Engineer: The starting design is a 68-residue minibinder against a HIRAN domain-containing protein from Piscirickettsiaceae.

Target: MRLTLRFPIKGLYYYAADALWPHLKTGMHFKIQTEPDNSYDANAIQLFWTNRQGSALIGYIPRQLAKTLAEIYSPHDIENLDNRISYLWRQGKWQEIELQMTLDLPWHKALQSVLLSLWLRKKHQWQRFRRKKSC

Starting design: SFFEFLGPALRAALRRLLEFMEEDERRYPRWRAENPDAEDDPYDAFSPGTREEYEEVRRAIRRALGLP

The predicted pose of the binder on its target:
């Protein structure tokens, strides 16, 4: 089953998104890289901004989705998945990037992934609302 | 019931989601103790202002699955 998922990128606060923000636009894609030597999560999947001079780590695919992808795709196939920025928002130090990915999944995994995607986006909307009110 | 109509695939998907939510609940207290002021984290299901909504969704999923 072919589907498009949207989900927030995790870990933006710790990496290059702040410094690179003026260069980030909807429709751009990131280089995907699996991180099997990650001591906290062997399924970790990195997202890199790239240009002609090099690359910079932006953040990670959510842990829950990374685990689901690892159950279906080889590391090489994960690194070749289509992706694009679908939404960008910033207020002060708060950064949000929503990534859109096109996947081909067995229908039962597609159902799991859709529910996970909706949950991750809903949780992220709650965090956004909370942050806006704090300011 | 509507739950029975949706069948085993939907129940399995909801149980998988519940497993992720409950794993986050187990991991979050230690992470928050180590990062008291962090605003953007992978386990931030229980940040101020989102905890009640998270718990409502978790309870709703448990009810749909016939769990206490």

How does it sit?

Analyst: The structures and outcomes here are all computed, and none has been measured. The binder's first helix lays Ala13, Leu14, Leu17 and Met21 along a target helix bearing Leu111, Leu115, Leu116 and Trp119. Binder Arg16 pairs with target Glu71, and binder Glu23 and Asp24 with target Arg63. A loop leads to the binder's second helix, which rests on target Trp119 and Trp126.

Engineer: Could Glu53→Lys, in that second helix, boost binding?

Analyst: Yes, binding is predicted to improve, making this the current lead. Both side chains lie against target Trp126, so the contacts don't explain the gain. Lysine may suit an aromatic face better than a carboxylate does.

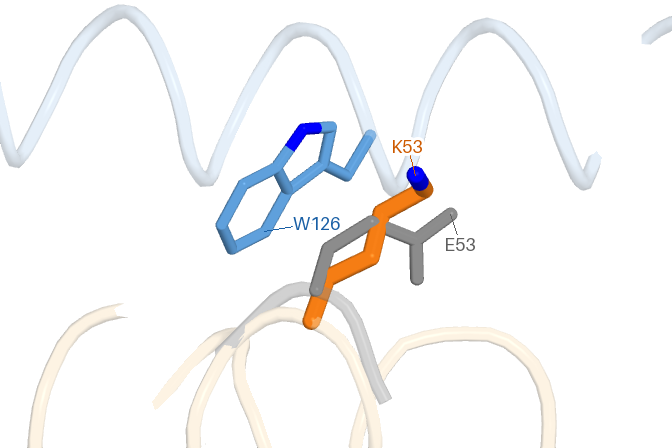
Glu53→Lys beside target Trp126, with the old side chain gray, the new one orange and target residues blue. Here and below, any dashes link polar atoms that lie close in one sampled model; the text counts only contacts that most of the models share.

Engineer: Does Thr50→Leu, in the loop, hurt or help?

Analyst: Neither, in the prediction, so it isn't kept. Threonine touches target Trp126, and leucine also reaches Gln127 and Arg130, but the wider contact brings no clear benefit.

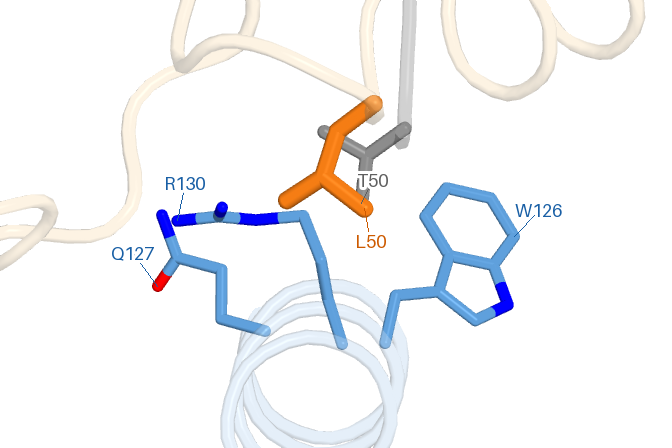
Thr50→Leu with target Trp126, Gln127 and Arg130.

Engineer: Does Phe5→Trp + Asp24→Tyr + Ala45→Glu disrupt association?

Analyst: Yes, predicted binding falls sharply, with no reliable pose. In the current lead, Phe5 meets target Trp107, Ala45 grazes target Lys123, and Asp24 bonds to target Arg63 and Gln64. Losing that aspartate's charge is a plausible cause, though the edits aren't separated.

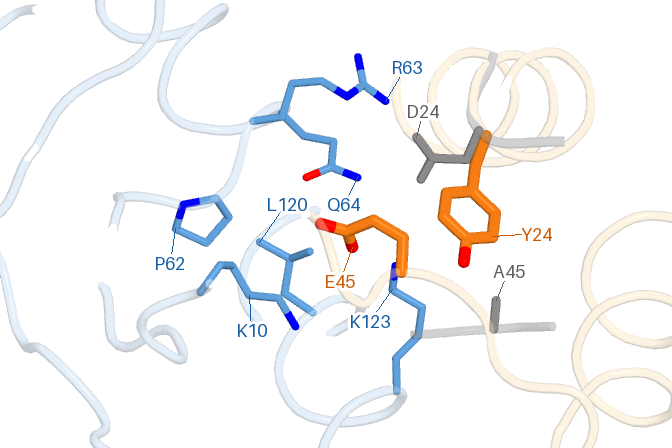
Ala45→Glu and Asp24→Tyr, overlaid on the earlier pose, near target Arg63, Gln64 and Lys123.

Engineer: True or false: Ala12→Gly + Ala13→Gly + Phe20→Leu weakens binding.

Analyst: True, it is predicted to be far weaker, and its placement is uncertain. The alanines sit by target Gln112, with Ala13 also on target Leu111, while Phe20 covers target Gln64, Lys67 and Leu116. Adjacent glycines may destabilize the first helix.

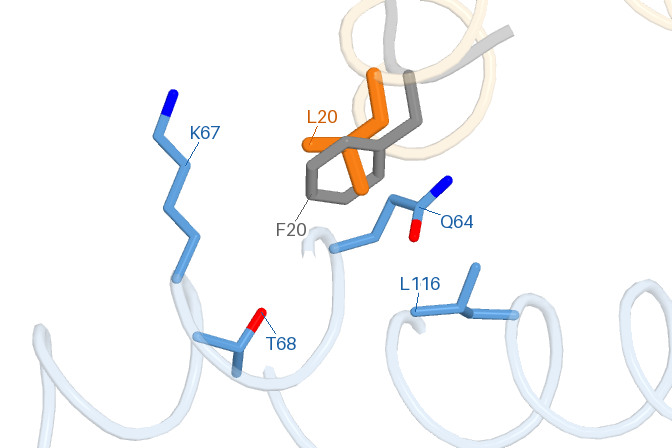
Phe20→Leu with target Gln64, Lys67 and Leu116.

Engineer: Could Ala9→Leu, early in the first helix, strengthen binding?

Analyst: No, computed binding stays about level, and the current lead stands. The side chain trades target Trp107 for His108, apparently an even exchange.

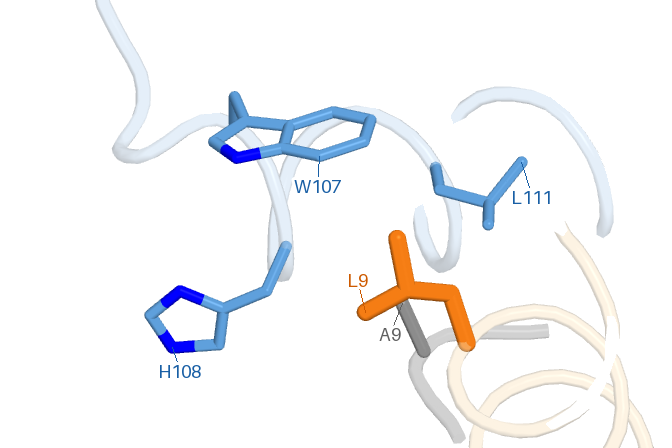
Ala9→Leu with target Trp107, His108 and Leu111.

Engineer: Say whether Ala9→Leu + Ala45→Gly + Thr50→Leu hurts or helps.

Analyst: It helps predicted binding, and all three edits join the current lead. The leucines make the same contacts as they do singly, while Gly45 gains a backbone hydrogen bond to target Lys123. Glycine's flexibility may let the loop settle closer, but it could depend on the leucines to pay off.

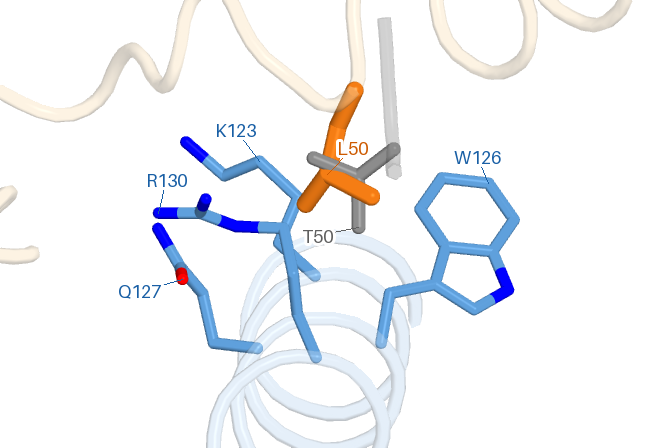
Thr50→Leu with target Lys123, Trp126, Gln127 and Arg130.

Engineer: Does Arg16→Glu disrupt association?

Analyst: Yes, modelled binding weakens, so Arg16 stays. Glutamate escapes the nearby positive charges of target Lys67 and Lys109 and hydrogen-bonds to target Gln64. However, the salt bridge to target Glu71 goes, as does binder Asp24's bond to Gln64. Those losses seem to matter more.

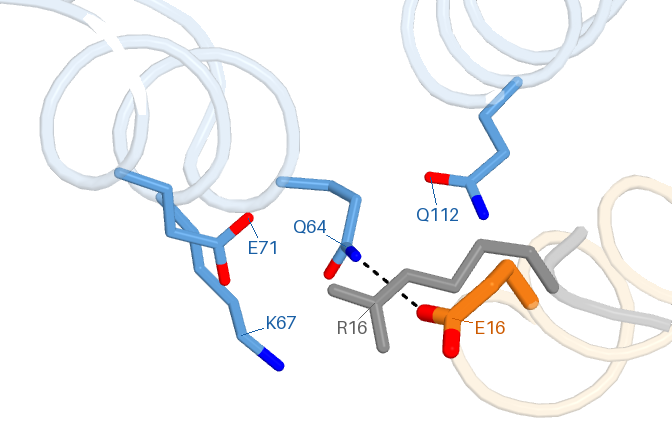
Arg16→Glu with target Gln64, Lys67, Glu71 and Gln112.

Engineer: True or false: Arg16→His + Leu17→Ile + Arg27→Asn makes a weaker binder.

Analyst: True, much weaker by prediction, with no dependable pose. Histidine probably cannot replace Arg16's salt bridge, and branched isoleucine may fit poorly where Leu17 meets target Leu116 and Trp119. Binder Arg27's hydrogen bond to the backbone of target Tyr40 is also at stake.

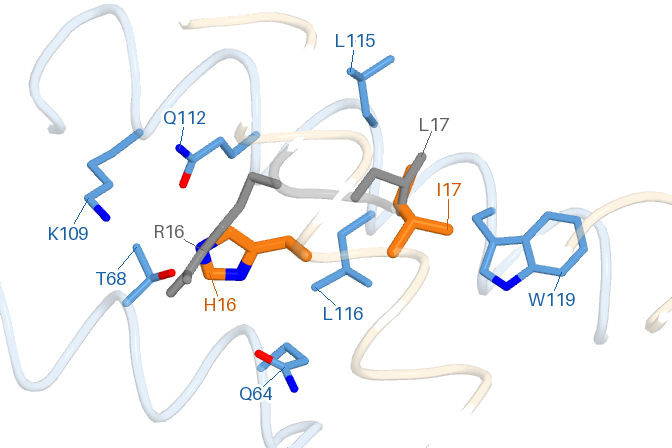
Arg16→His and Leu17→Ile near target Gln112, Leu116 and Trp119.

Engineer: Could Asp24→Trp boost binding?

Analyst: No, this edit alone causes a large predicted loss and leaves the pose unresolved. Aspartate bridges target Arg63 and Lys123 and hydrogen-bonds to Gln64. A bulky, neutral ring cannot form those salt bridges and may crowd the site.

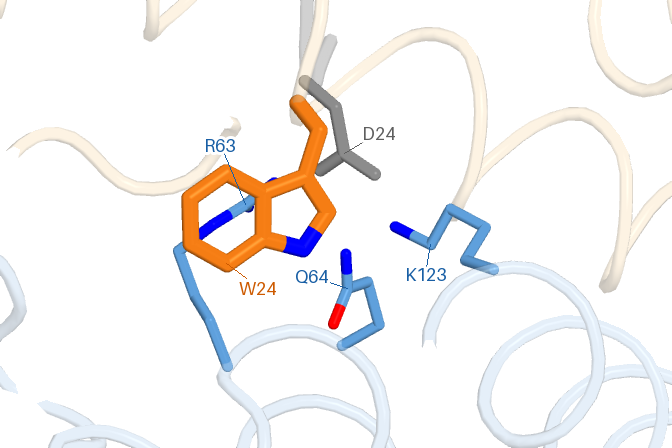
Asp24→Trp, overlaid on the earlier pose, with target Arg63, Gln64 and Lys123.

Engineer: Does Ala13→Ile + Leu14→Val + Lys53→Phe help or hurt?

Analyst: It hurts badly in the model, which finds no convincing placement. Ala13 nestles among target Leu111, Gln112 and Leu115, where isoleucine may be too large. Valine may fall short of Leu14's contact with target Leu115, and phenylalanine removes the charge beside target Trp126.

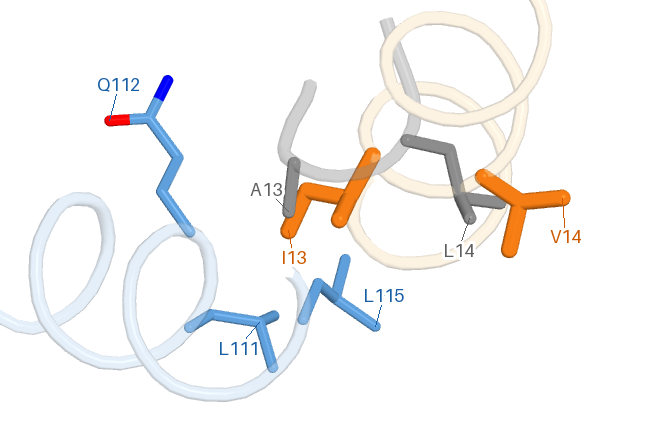
Ala13→Ile and Leu14→Val with target Leu111, Gln112 and Leu115.

Engineer: Does Leu9→Tyr + Arg16→Gln + Glu23→Arg disrupt association?

Analyst: Yes, predicted binding drops steeply. Tyr9 reaches both target Trp107 and His108, but Gln16 loses the bridge to target Glu71. Arg23 puts positive charge beside target Arg63, where glutamate pairs with it and Lys67. Binder Asp24 also lets go of target Arg63 and Gln64, so a disturbed charge network is the likely cause.

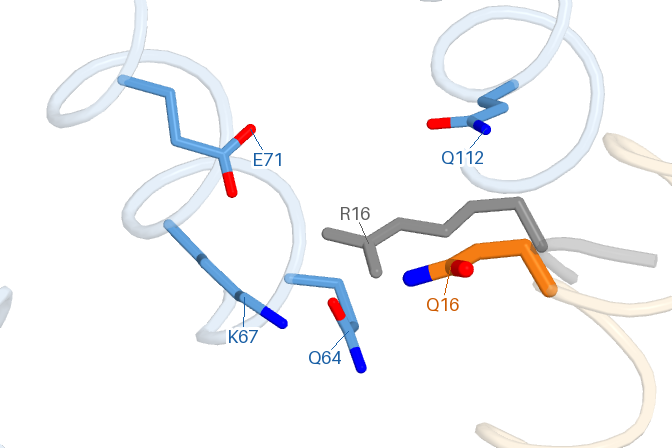
Arg16→Gln with target Gln64, Lys67, Glu71 and Gln112.

Engineer: True or false: Leu9→Gly + Leu50→Ala + Lys53→Gln weakens binding.

Analyst: True, it is expected to bind far less well, and no trustworthy pose emerges. The edits remove the side chain on target His108 and trim or neutralize those on target Trp126, plausibly loosening both ends of the interface.

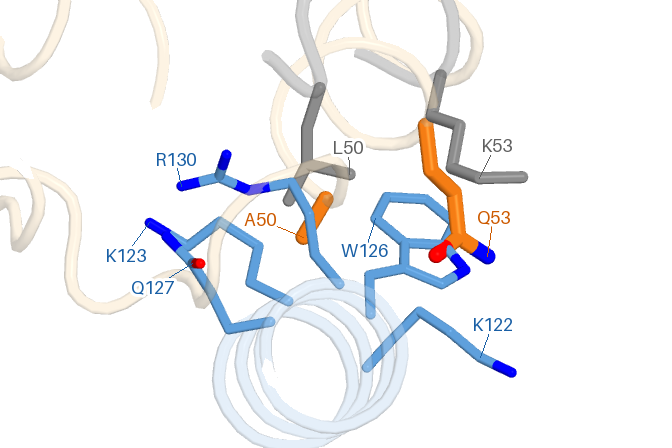
Leu50→Ala and Lys53→Gln, overlaid on the earlier pose, near target Trp126, Gln127 and Arg130.

Engineer: Could Glu23→Tyr + Asp24→Leu + Pro42→Gln improve binding?

Analyst: No, computed binding is far worse, with the pose in doubt. Binder Pro42 only brushes target Lys10, so suspicion falls on removing the acids that face target Arg63, Lys67 and Lys123.

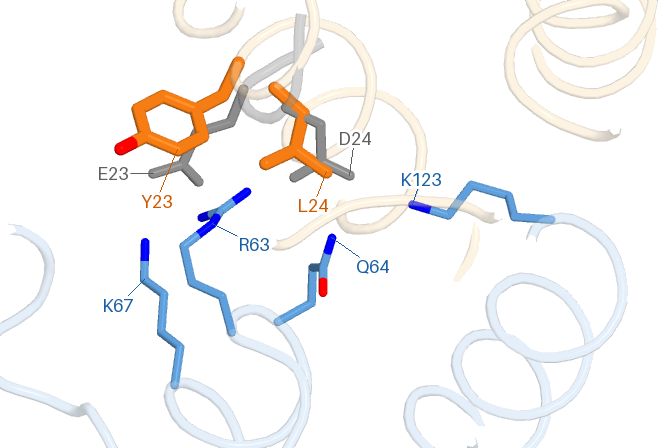
Glu23→Tyr and Asp24→Leu, overlaid on the earlier pose, with target Arg63, Gln64, Lys67 and Lys123.

Engineer: Say whether Trp31→Ala + Asp41→Val + Tyr43→Met hurts or helps.

Analyst: It hurts predicted binding greatly, leaving no clear pose. Binder Tyr43 rests on target Tyr60, but Trp31 only skims target Tyr14 and Asp41 has no lasting contact. These contacts explain little; the residues may help shape the loop.

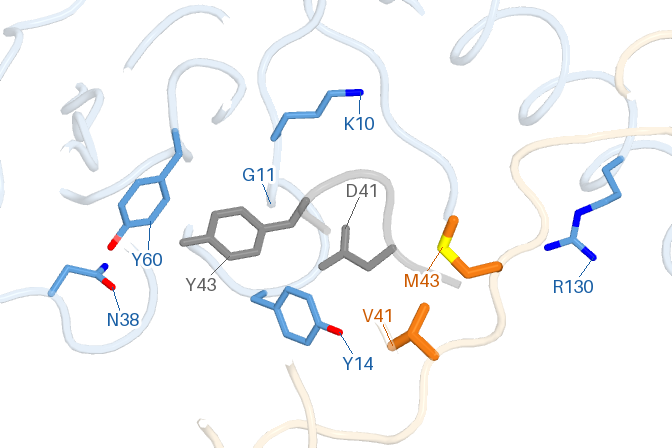
Asp41→Val and Tyr43→Met, overlaid on the earlier pose, near target Lys10, Tyr14 and Tyr60.

Engineer: Does Leu17→Tyr disrupt association?

Analyst: Yes, severely in the prediction, and the binder's position becomes uncertain. Leucine fits against target Leu116 and Trp119, a greasy spot that probably cannot accommodate a larger ring with a polar tip.

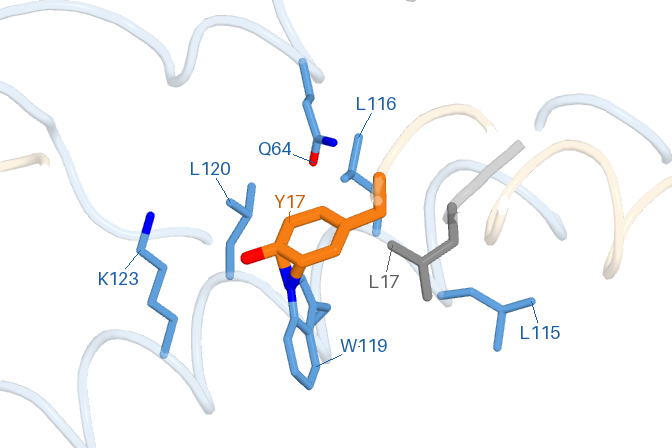
Leu17→Tyr among target Leu115, Leu116, Trp119 and Leu120.

Engineer: True or false: Phe20→Val + Arg32→Lys + Phe46→Tyr makes a weaker binder.

Analyst: False, it is predicted to bind more strongly and becomes the current lead. Val20 keeps target Gln64 but gives up Lys67 and Leu116. Lys32 makes no regular contact, and Tyr46 grazes target Gln127. Meanwhile, binder Tyr43 gains contact with target Gly11 and Tyr15, including a hydrogen bond to the latter. The loop may seat better, though no single edit can be credited.

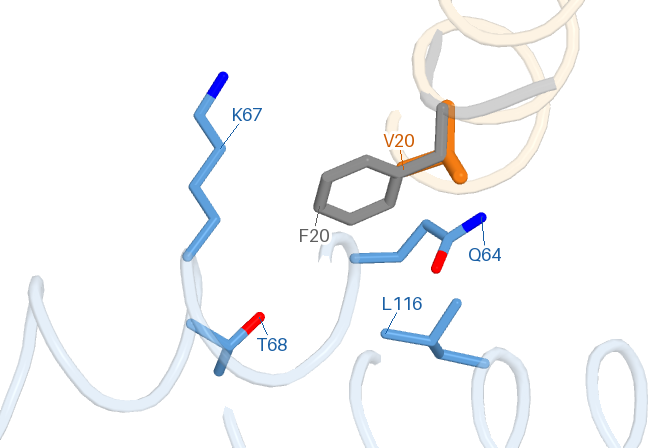
Phe20→Val with target Gln64, Lys67 and Leu116.

Engineer: Could Leu9→Ala + Gly45→Ala + Tyr46→Phe boost binding?

Analyst: No, modelled binding is much weaker and the pose shifts. Ala9 only skims target His108 and Leu111, Ala45 loses the backbone bond to target Lys123, and Phe46 leaves target Gln127. Binder Arg16's salt bridge also breaks, suggesting that these residues together help hold the binder in register.

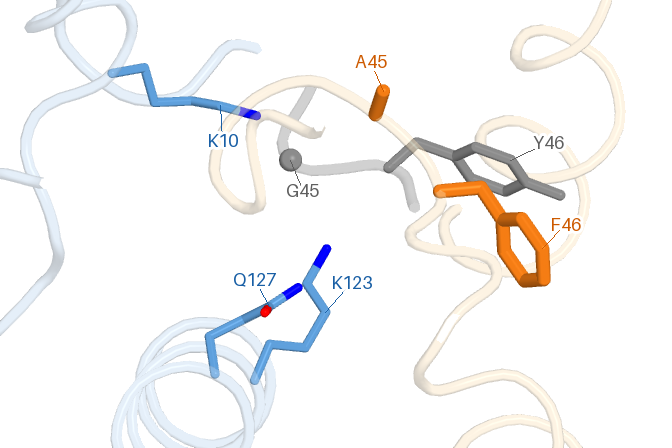
Gly45→Ala and Tyr46→Phe with target Lys10, Lys123 and Gln127.

Engineer: Does Met21→Asp + Trp31→Leu + Tyr54→Trp hurt or help?

Analyst: It hurts heavily by prediction, with no settled pose. Aspartate puts a charge where Met21 covers target Trp119, and tryptophan may crowd Tyr54's place among target Trp119, Lys123 and Trp126. Binder Trp31 has no consistent target contact to lose.

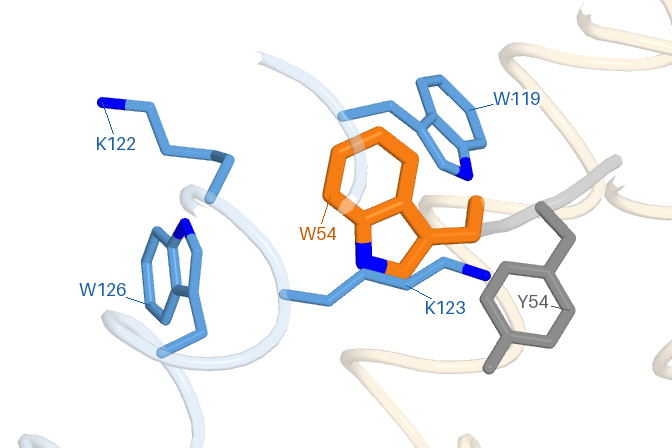
Tyr54→Trp with target Trp119, Lys122, Lys123 and Trp126.

Engineer: Does Arg16→Glu + Gly45→Pro + Tyr54→Arg disrupt association?

Analyst: Yes, predicted binding falls a long way, without a credible pose. Arg16→Glu is already unfavorable alone. Proline may distort the backbone that bonds to target Lys123, and arginine replaces Tyr54's ring with a positive charge near that same lysine.

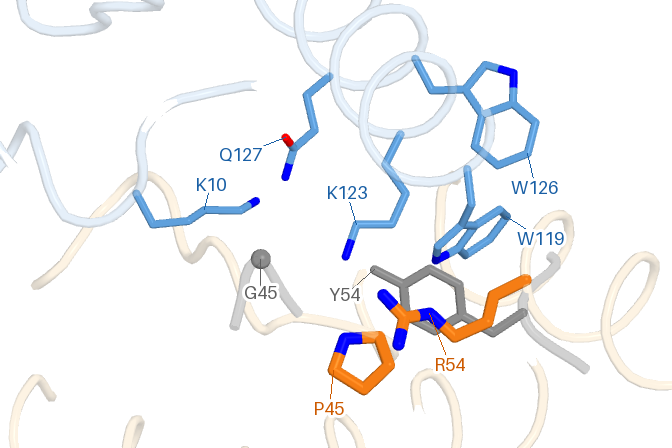
Tyr54→Arg and Gly45→Pro near target Trp119, Lys123 and Trp126.

Engineer: Which design comes out best, and what does this target want?

Analyst: The best carries Ala9→Leu + Phe20→Val + Arg32→Lys + Ala45→Gly + Phe46→Tyr + Thr50→Leu + Glu53→Lys. It is predicted to bind far better than the start, with a confidently modelled interface.

Final design: SFFEFLGPLLRAALRRLLEVMEEDERRYPRWKAENPDAEDDPYDGYSPGLREKYEEVRRAIRRALGLP

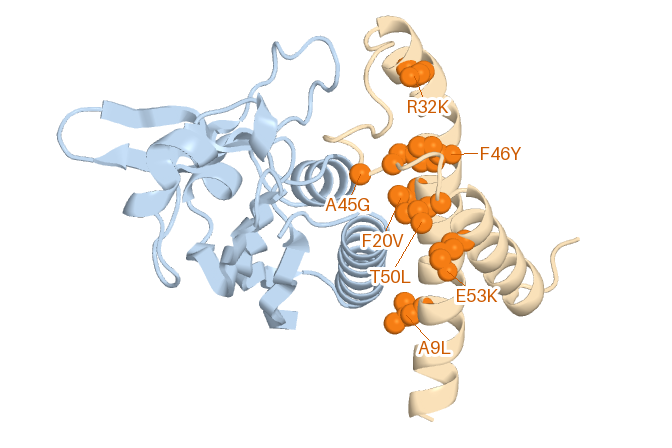
The final complex, with the target pale blue, the binder pale orange and side chains that differ from the start as orange spheres.

The predictions favor a close-fitting hydrophobic face, with binder Ala13, Leu14, Leu17 and Met21 along target Leu111, Leu115 and Trp119, and binder Tyr54 between target Trp119 and Trp126. Beside it they favor matched charges: binder Glu23 and Asp24 facing target Arg63, Asp24 also reaching target Lys123, and binder Arg16 opposite target Glu71.

Single edits give the firmest support to binder Arg16, Leu17, Asp24 and Lys53. Support for leucines at 9 and 50, a smaller side chain at 20, and a loop with Tyr43, Gly45 and Tyr46 comes only from combinations. The predictions argue against aromatic bulk at 17 or 24 and an acid at 16, and more tentatively against glycines in the first helix or removing the acid at 23.